Engineer: The target is a Sce7726 family protein from the Terrabacteria group: MRDRDVRVSLLRHLHHEHQEPGTLFVDELDLGGLVRVDVAAINGSLWGYEIKSARDTLRRLPLQVEVYSRVLDHAALVVADRHHEHALDLLPDWWQIYVATATPDGVELMLERPGGQNPDVDPMQLAQLLWRDEALAELAERGLDRGVRSKPRRAVWQRLAESLDLPELQRCVRQRLKTRVGWRVGR

The starting nanobody, numbered sequentially along the chain, is: QVQLVESGGGLVQAGGSLRLSCAASGSISSSFPMGWYRQAPGKQRELVAAIYGGDSTKYADSVKGRFTISRDNAKNTVYLQMNSLKPGDTAVYYCNLLLADGKVYQSYWGQGTQVTVSS

Predicted starting complex, target first:
Amino acid sequence: MRDRDVRVSLLRHLHHEHQEPGTLFVDELDLGGLVRVDVAAINGSLWGYEIKSARDTLRRLPLQVEVYSRVLDHAALVVADRHHEHALDLLPDWWQIYVATATPDGVELMLERPGGQNPDVDPMQLAQLLWRDEALAELAERGLDRGVRSKPRRAVWQRLAESLDLPELQRCVRQRLKTRVGWRVGR
Amino acid sequence: QVQLVESGGGLVQAGGSLRLSCAASGSISSSFPMGWYRQAPGKQRELVAAIYGGDSTKYADSVKGRFTISRDNAKNTVYLQMNSLKPGDTAVYYCNLLLADGKVYQSYWGQGTQVTVSS
Repeated sequence: MRDRDVRVSLLRHLHHEHQEPGTLFVDELDLGGLVRVDVAAINGSLWGYEIKSARDTLRRLPLQVEVYSRVLDHAALVVADRHHEHALDLLPDWWQIYVATATPDGVELMLERPGGQNPDVDPMQLAQLLWRDEALAELAERGLDRGVRSKPRRAVWQRLAESLDLPELQRCVRQRLKTRVGWRVGR
Repeated sequence: QVQLVESGGGLVQAGGSLRLSCAASGSISSSFPMGWYRQAPGKQRELVAAIYGGDSTKYADSVKGRFTISRDNAKNTVYLQMNSLKPGDTAVYYCNLLLADGKVYQSYWGQGTQVTVSS
């Protein structure tokens, strides 16, 4: 059971689970250069799905959990059966768990544990999901860009995280991710 | 931009049949999932049937044996043949398409077509 086979099955499943109009799914969402979310879903929330197929180890999972848990609204592990029991010890209670099993027609996903809302989103880590130009544009739209227009991106991110309450920051981050030009062919 | 146009809805007596069509505009690969969802008043939208690449299908338990999803890849059109209709099938039926574009996948919905089954 290869990672690609699990990814195909996951995308089919997410297509049916996320019915909100305007939902966008993104392969390999970069989180500040530290880790990359295997599949993200972006709608009224920011969702991240990590895949651990039978060929993977759980060696990097603690780091992935730490990084994902600072920025995602909802997180899920999609894990091969052989890893399932060990993975339970590594995940916060609010993480969703799917168990992936091989079938003649591909991979079947079984919901093992429902997820919940992330209680611990970090505004500065969340702001860092934006490109500098995106973050600066959000500040400029609010008249808050004075003093940081020529500063490095960290200063721009910090101004944004300090200036918006968390729900507003979450909304603007999702909006920018959904409209990001460099993700689509021909844009 | 992809647009989905549903047709074939209407009023029908219990036990009757309807065939819904959904045509997708634009250049679309036959490997993309397409499907039908329905929403009755005061209820959540639910999956009715889906068709994937390789023509594998999935049906809601409530419609198995009565509804058949099919696809004409040359016309980018998906069909839902609905037989043995019951008053409980009354809903707005929506077509759905999941389309890849670079590293993103986007879900497209039609405007819906009303199906009303009278007793």

Analyst: Every structure and outcome discussed here is computed rather than measured.

Engineer: What happens with Leu98Phe, in the binder's CDR3?

Analyst: The mutant ranks better and becomes the working design. Leu98 lies against the target's His15, on a helix, and Phe25, on a strand. Phenylalanine keeps both partners, and its broad, flat ring probably fits those two aromatic side chains more closely.

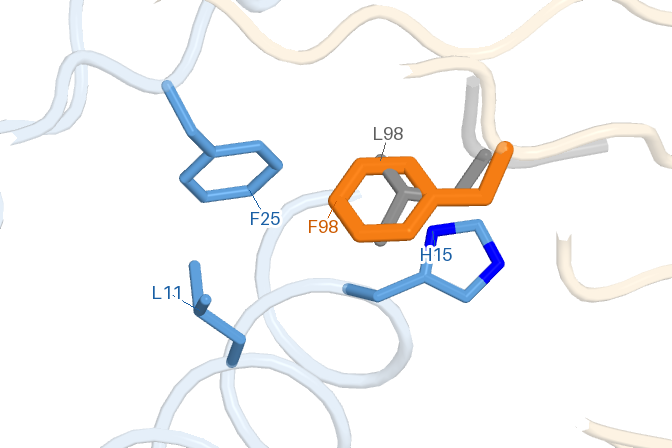
Leu98Phe beside target Leu11, His15 and Phe25, with the old side chain in gray, the new one in orange and the target's residues in blue. Dashes in these pictures mark polar contacts in a single prediction; some don't hold up in repeat predictions, and the text doesn't count them.

Engineer: And Lys103Arg, further along CDR3?

Analyst: Predicted affinity falls, so lysine stays. Lys103 forms backbone-to-backbone hydrogen bonds with the target's Asp27 and Trp183, bonds to the backbone of Glu28, and rests against Val26, Asp27 and Trp183. Arginine keeps those bonds and adds one to the Asp27 backbone, but gives up its snug contact with Val26 and Asp27. The charge is unchanged, so the wider tip may fit less neatly here.

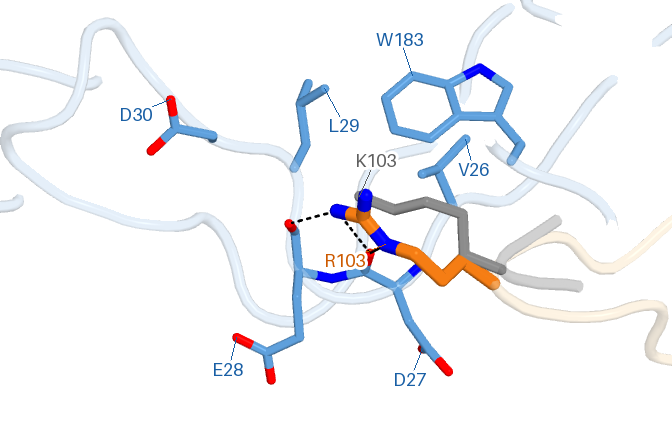
Lys103Arg with target Val26, Asp27, Glu28 and Trp183.

Engineer: How does Phe98Trp compare?

Analyst: It ranks far worse, and Phe98 is retained. Phenylalanine sits against the target's His15 and Phe25, whereas the tryptophan mutant cannot be placed on the target with confidence, leaving no reliable contacts to compare. The double ring may be too large for a space that takes leucine or phenylalanine.

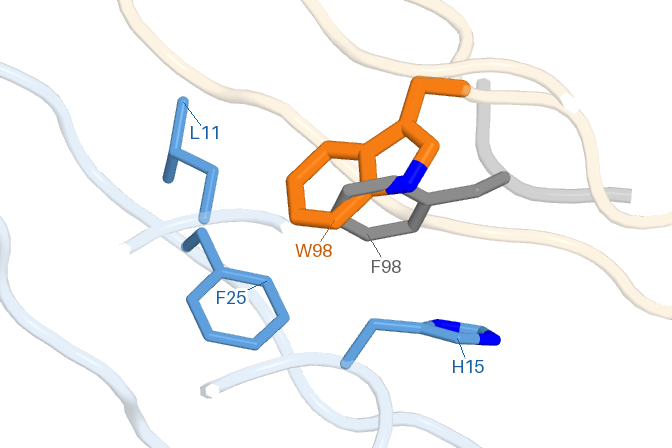
Phe98Trp with target Leu11, His15 and Phe25.

Engineer: What about Pro33Ile, in CDR1?

Analyst: The predicted effect is strongly positive, and Ile33 joins Phe98 in the working design. Proline makes no consistent contact with the target, while isoleucine reaches Arg12 and His15 on the helix. Elsewhere, the binder's Tyr105 loses its side-chain contact with target Phe25. The gain could come from the new contacts or from removing proline, which restricts the backbone and lacks an amide hydrogen. This swap alone cannot separate the two.

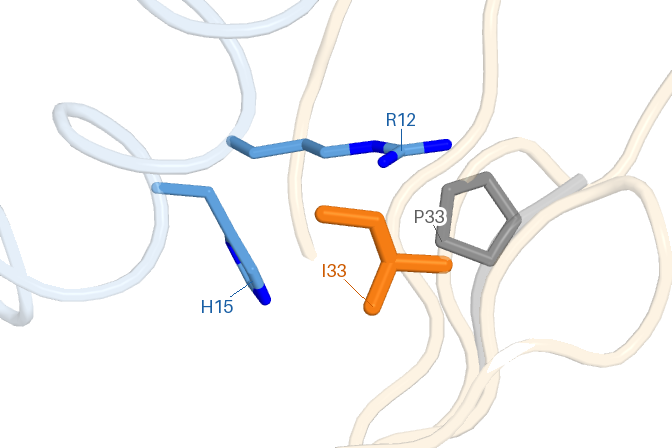
Pro33Ile with target Arg12 and His15.

Engineer: With Ile33 in place, what does Lys103Arg do?

Analyst: This time it ranks about the same, and the working design keeps lysine. Arginine again trades contact with target Val26 for a hydrogen bond to the Asp27 backbone. The binder's Tyr105 also regains target Phe25, and its Gln106 bonds to target Arg184, which might offset the loss. Arginine offers no predicted advantage in either setting.

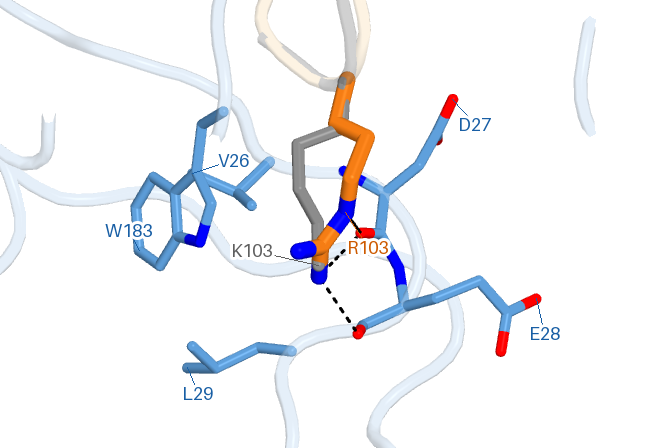
Lys103Arg with target Val26, Asp27, Glu28 and Trp183.

Engineer: How does Asp101Leu fare, in CDR3?

Analyst: Predicted affinity holds roughly steady, so the swap is not adopted. Asp101 faces a target loop, where it leans on Arg184, hydrogen-bonds to the Val185 backbone and forms a salt bridge with Arg187. Leucine has only a backbone-to-backbone bond with Val185, though the binder's Lys103 and Val104 gain contacts with the target strand. The salt bridge appears dispensable, perhaps because water competes for those charges.

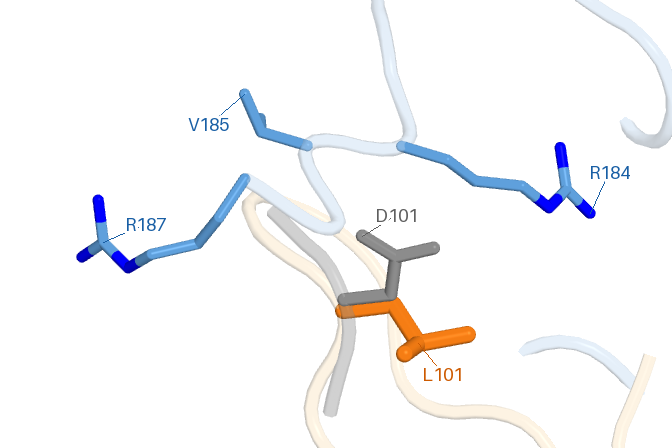
Asp101Leu with target Arg184, Val185 and Arg187.

Engineer: What comes of Ala50Thr, in CDR2?

Analyst: The predicted effect is strongly negative, and alanine remains. Ala50 only grazes the target's His16, and threonine just brushes Arg12 instead. The neighbors shift too: the binder's Tyr52 trades its hydrogen bond to target His16 for one to Arg12, and Ile33 loses target His15, although Phe98 gains target Leu11. A branched side chain here probably disturbs how the binder sits on the helix, so even a residue with little contact can matter.

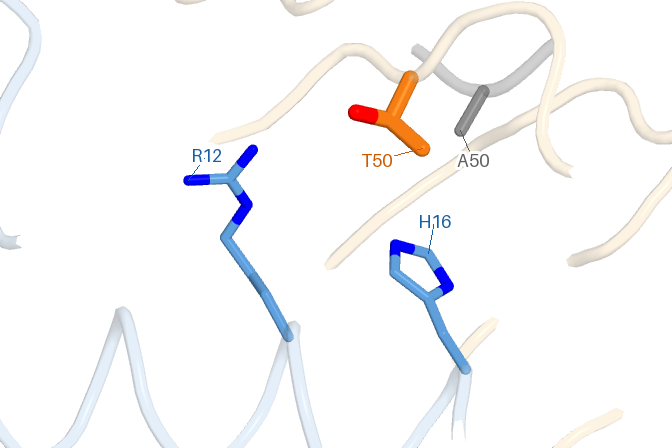
Ala50Thr with target Arg12 and His16.

Engineer: And Val104Leu, in CDR3?

Analyst: That mutant ranks far worse, so valine is kept. Val104 nestles against the target's Leu24, Trp183 and Arg184. Leucine holds on to Leu24 but meets Val26 and Val181 in place of the other two, and the binder's Asp101 loses target Arg184 and Val185. Both side chains are hydrophobic, which points to shape: the longer one seems to upset the fit between CDR3 and the target loop.

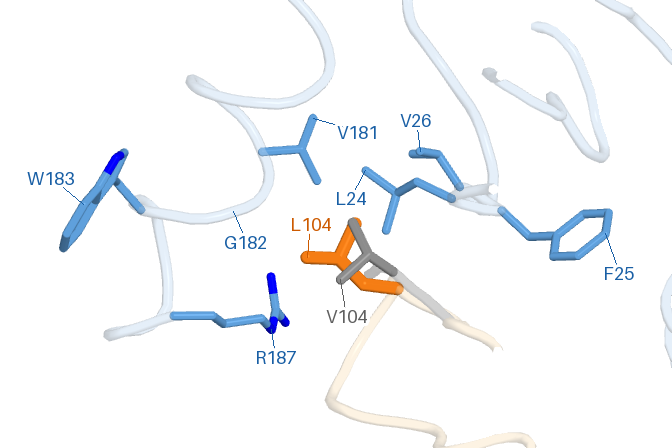
Val104Leu with target Leu24, Val26, Val181 and Trp183.

Engineer: What does Ile33Ala do?

Analyst: The ranking hardly moves, and Ile33 stays. Alanine gives up the contacts with target Arg12 and His15 and makes no lasting ones of its own, while the binder's Lys103 and Tyr105 pick up target Asp27 and Phe25, respectively. Since so small a residue does about as well, the earlier gain probably owes more to removing proline than to isoleucine's contacts.

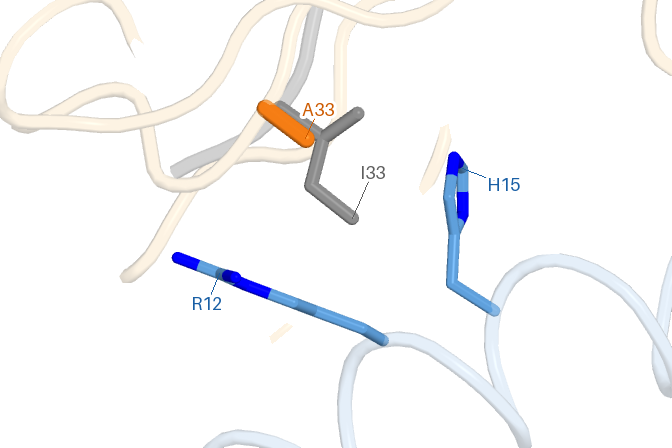
Ile33Ala with target Arg12 and His15.

Engineer: What is the effect of Gly102Trp, in CDR3?

Analyst: It is predicted to be negative, and the swap is dropped. Gly102 skims the target's Trp183, Arg184 and Val185. Tryptophan reaches Gly186, but the binder's Asp101 loses its bond to target Val185, and Lys103 loses target Val26 and its backbone bond with Trp183. New contacts elsewhere do not make up for that. Glycine may allow a bend or a close approach that a bulky residue hinders.

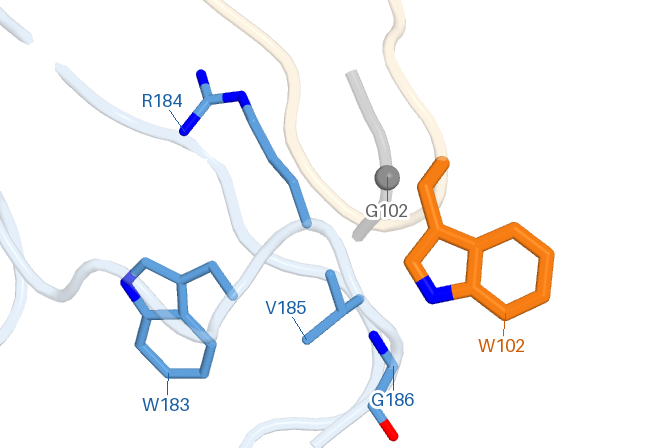
Gly102Trp with target Trp183, Arg184, Val185 and Gly186.

Engineer: How about Tyr105Lys, also in CDR3?

Analyst: Predicted affinity falls sharply, so the working design keeps tyrosine. Tyr105 lies against the target's Leu11 and pairs backbone to backbone with Phe25. Lysine preserves both, and adds side-chain contact with Phe25 and a salt bridge to Asp27. However, the binder's Asp101 loses target Arg184 and Val185, and Lys103 loses its backbone bond with target Trp183. The ring may brace CDR3 in a way that a flexible chain cannot, even with an extra charge pair.

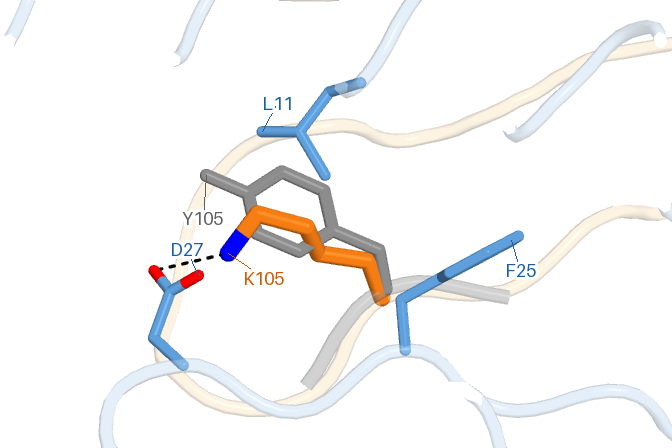
Tyr105Lys with target Leu11, Phe25 and Asp27.

Engineer: Where does Lys103Leu land?

Analyst: It ranks worse, and lysine stays. Leucine preserves the backbone bonds with target Asp27 and Trp183 and still rests on Trp183, but loses Val26 and the hydrogen bond to the Glu28 backbone. Arginine keeps that bond and ranks level on this same design, which suggests that the position benefits from a long side chain with a hydrogen-bond donor at its tip.

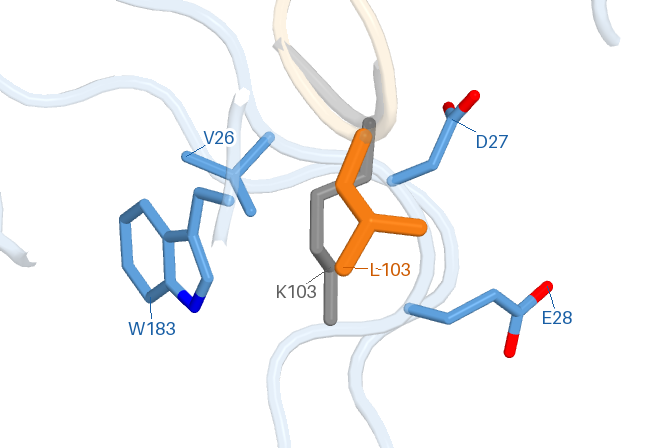
Lys103Leu with target Val26, Asp27, Glu28 and Trp183.

Engineer: And Gly102Leu?

Analyst: Predicted affinity falls, leaving glycine in place. Where glycine lightly touches the target loop, leucine presses against Arg184. The binder's Asp101 then loses target Arg184 and Val185, and Lys103 loses target Val26. As with tryptophan, a new contact comes at the neighbors' expense, supporting the idea that this spot has little room for bulk.

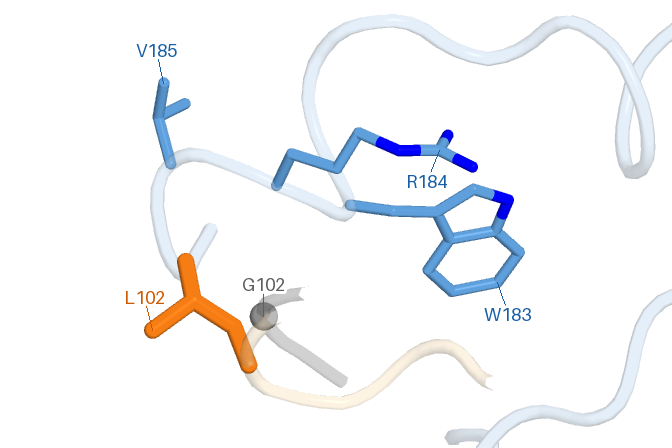
Gly102Leu with target Trp183, Arg184 and Val185.

Engineer: What does Asp101Ser change?

Analyst: The predicted effect is neutral, and aspartate is retained. Serine replaces the contacts with target Arg184, Val185 and Arg187 with a hydrogen bond to the Arg184 backbone. Aspartate, leucine and serine rank alike and each bonds to this loop's backbone, so staying close to the loop may matter more than charge.

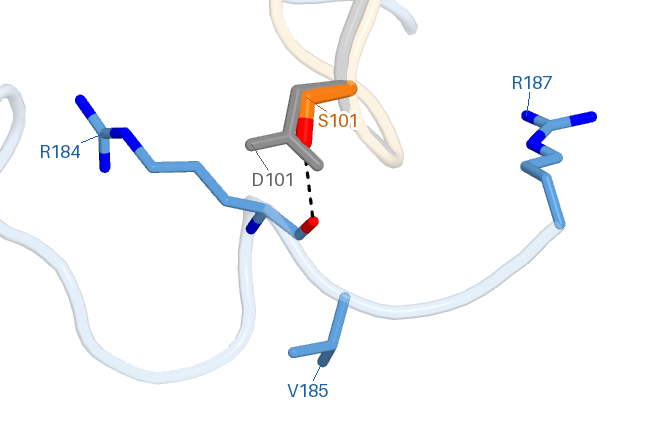
Asp101Ser with target Arg184, Val185 and Arg187.

Engineer: How does Ile33Gln turn out?

Analyst: It ranks level with the working design, which keeps Ile33. Isoleucine sits against target Arg12 and His15, while glutamine makes only glancing contact with those residues and His16. The binder's Tyr52 also loses its bond to target His16, with no evident cost, so that bond alone is unlikely to explain the Ala50Thr result. Three quite different residues perform alike at position 33, again suggesting that proline was the handicap.

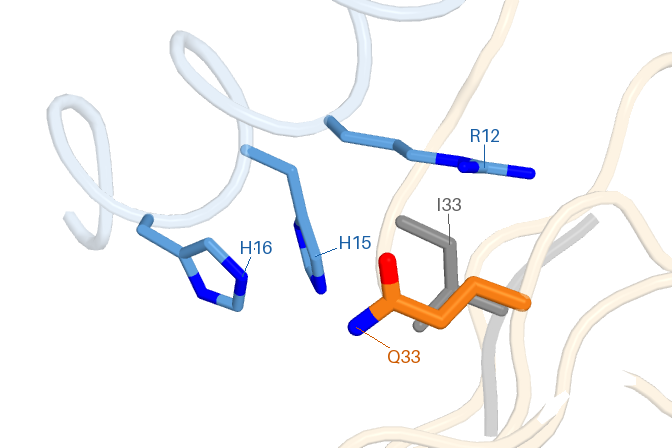
Ile33Gln with target Arg12, His15 and His16.

Engineer: Which design is best overall?

Analyst: The one carrying Pro33Ile and Leu98Phe, which ranks far better than the start and has a confidently predicted interface. Its sequence is: QVQLVESGGGLVQAGGSLRLSCAASGSISSSFIMGWYRQAPGKQRELVAAIYGGDSTKYADSVKGRFTISRDNAKNTVYLQMNSLKPGDTAVYYCNLFLADGKVYQSYWGQGTQVTVSS

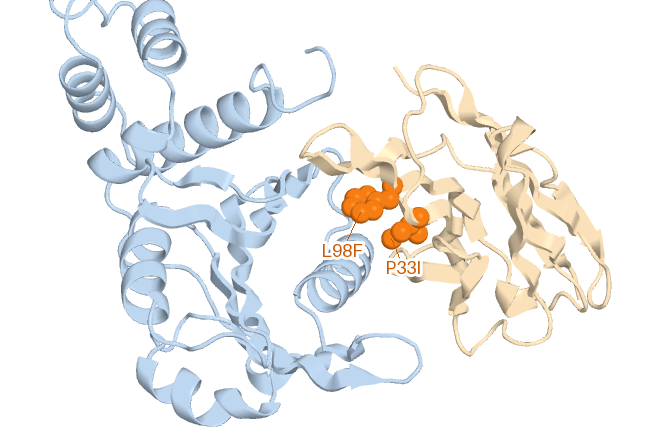
The final complex, with the target in pale blue, the binder in pale orange and the Pro33Ile and Leu98Phe side chains as orange spheres.

Engineer: What does this target want from a binder?

Analyst: The predictions favor covering its helix while CDR3 pairs with the neighboring strand and loop. The binder's Phe32, Ile33, Tyr37, Leu47, Tyr52, Asn96 and Ser107 meet the helix around target Leu11, Arg12, His15 and His16, though of these only position 33 is varied. Against target His15 and Phe25, phenylalanine at binder position 98 is preferred to leucine.

In the rest of CDR3, they favor glycine at 102, a long hydrogen-bond donor such as lysine at 103, compact valine at 104 and tyrosine at 105. This stretch makes the backbone bonds to target Phe25, Asp27 and Trp183. Binder position 50 does better with alanine, while 33 accepts isoleucine, alanine or glutamine, and 101 accepts aspartate, leucine or serine.

The predictions argue against proline at 33, extra bulk at 50, 102 or 104, tryptophan at 98, leucine at 103 and lysine at 105. Here, a close fit that leaves neighboring contacts intact appears to count for more than a salt bridge.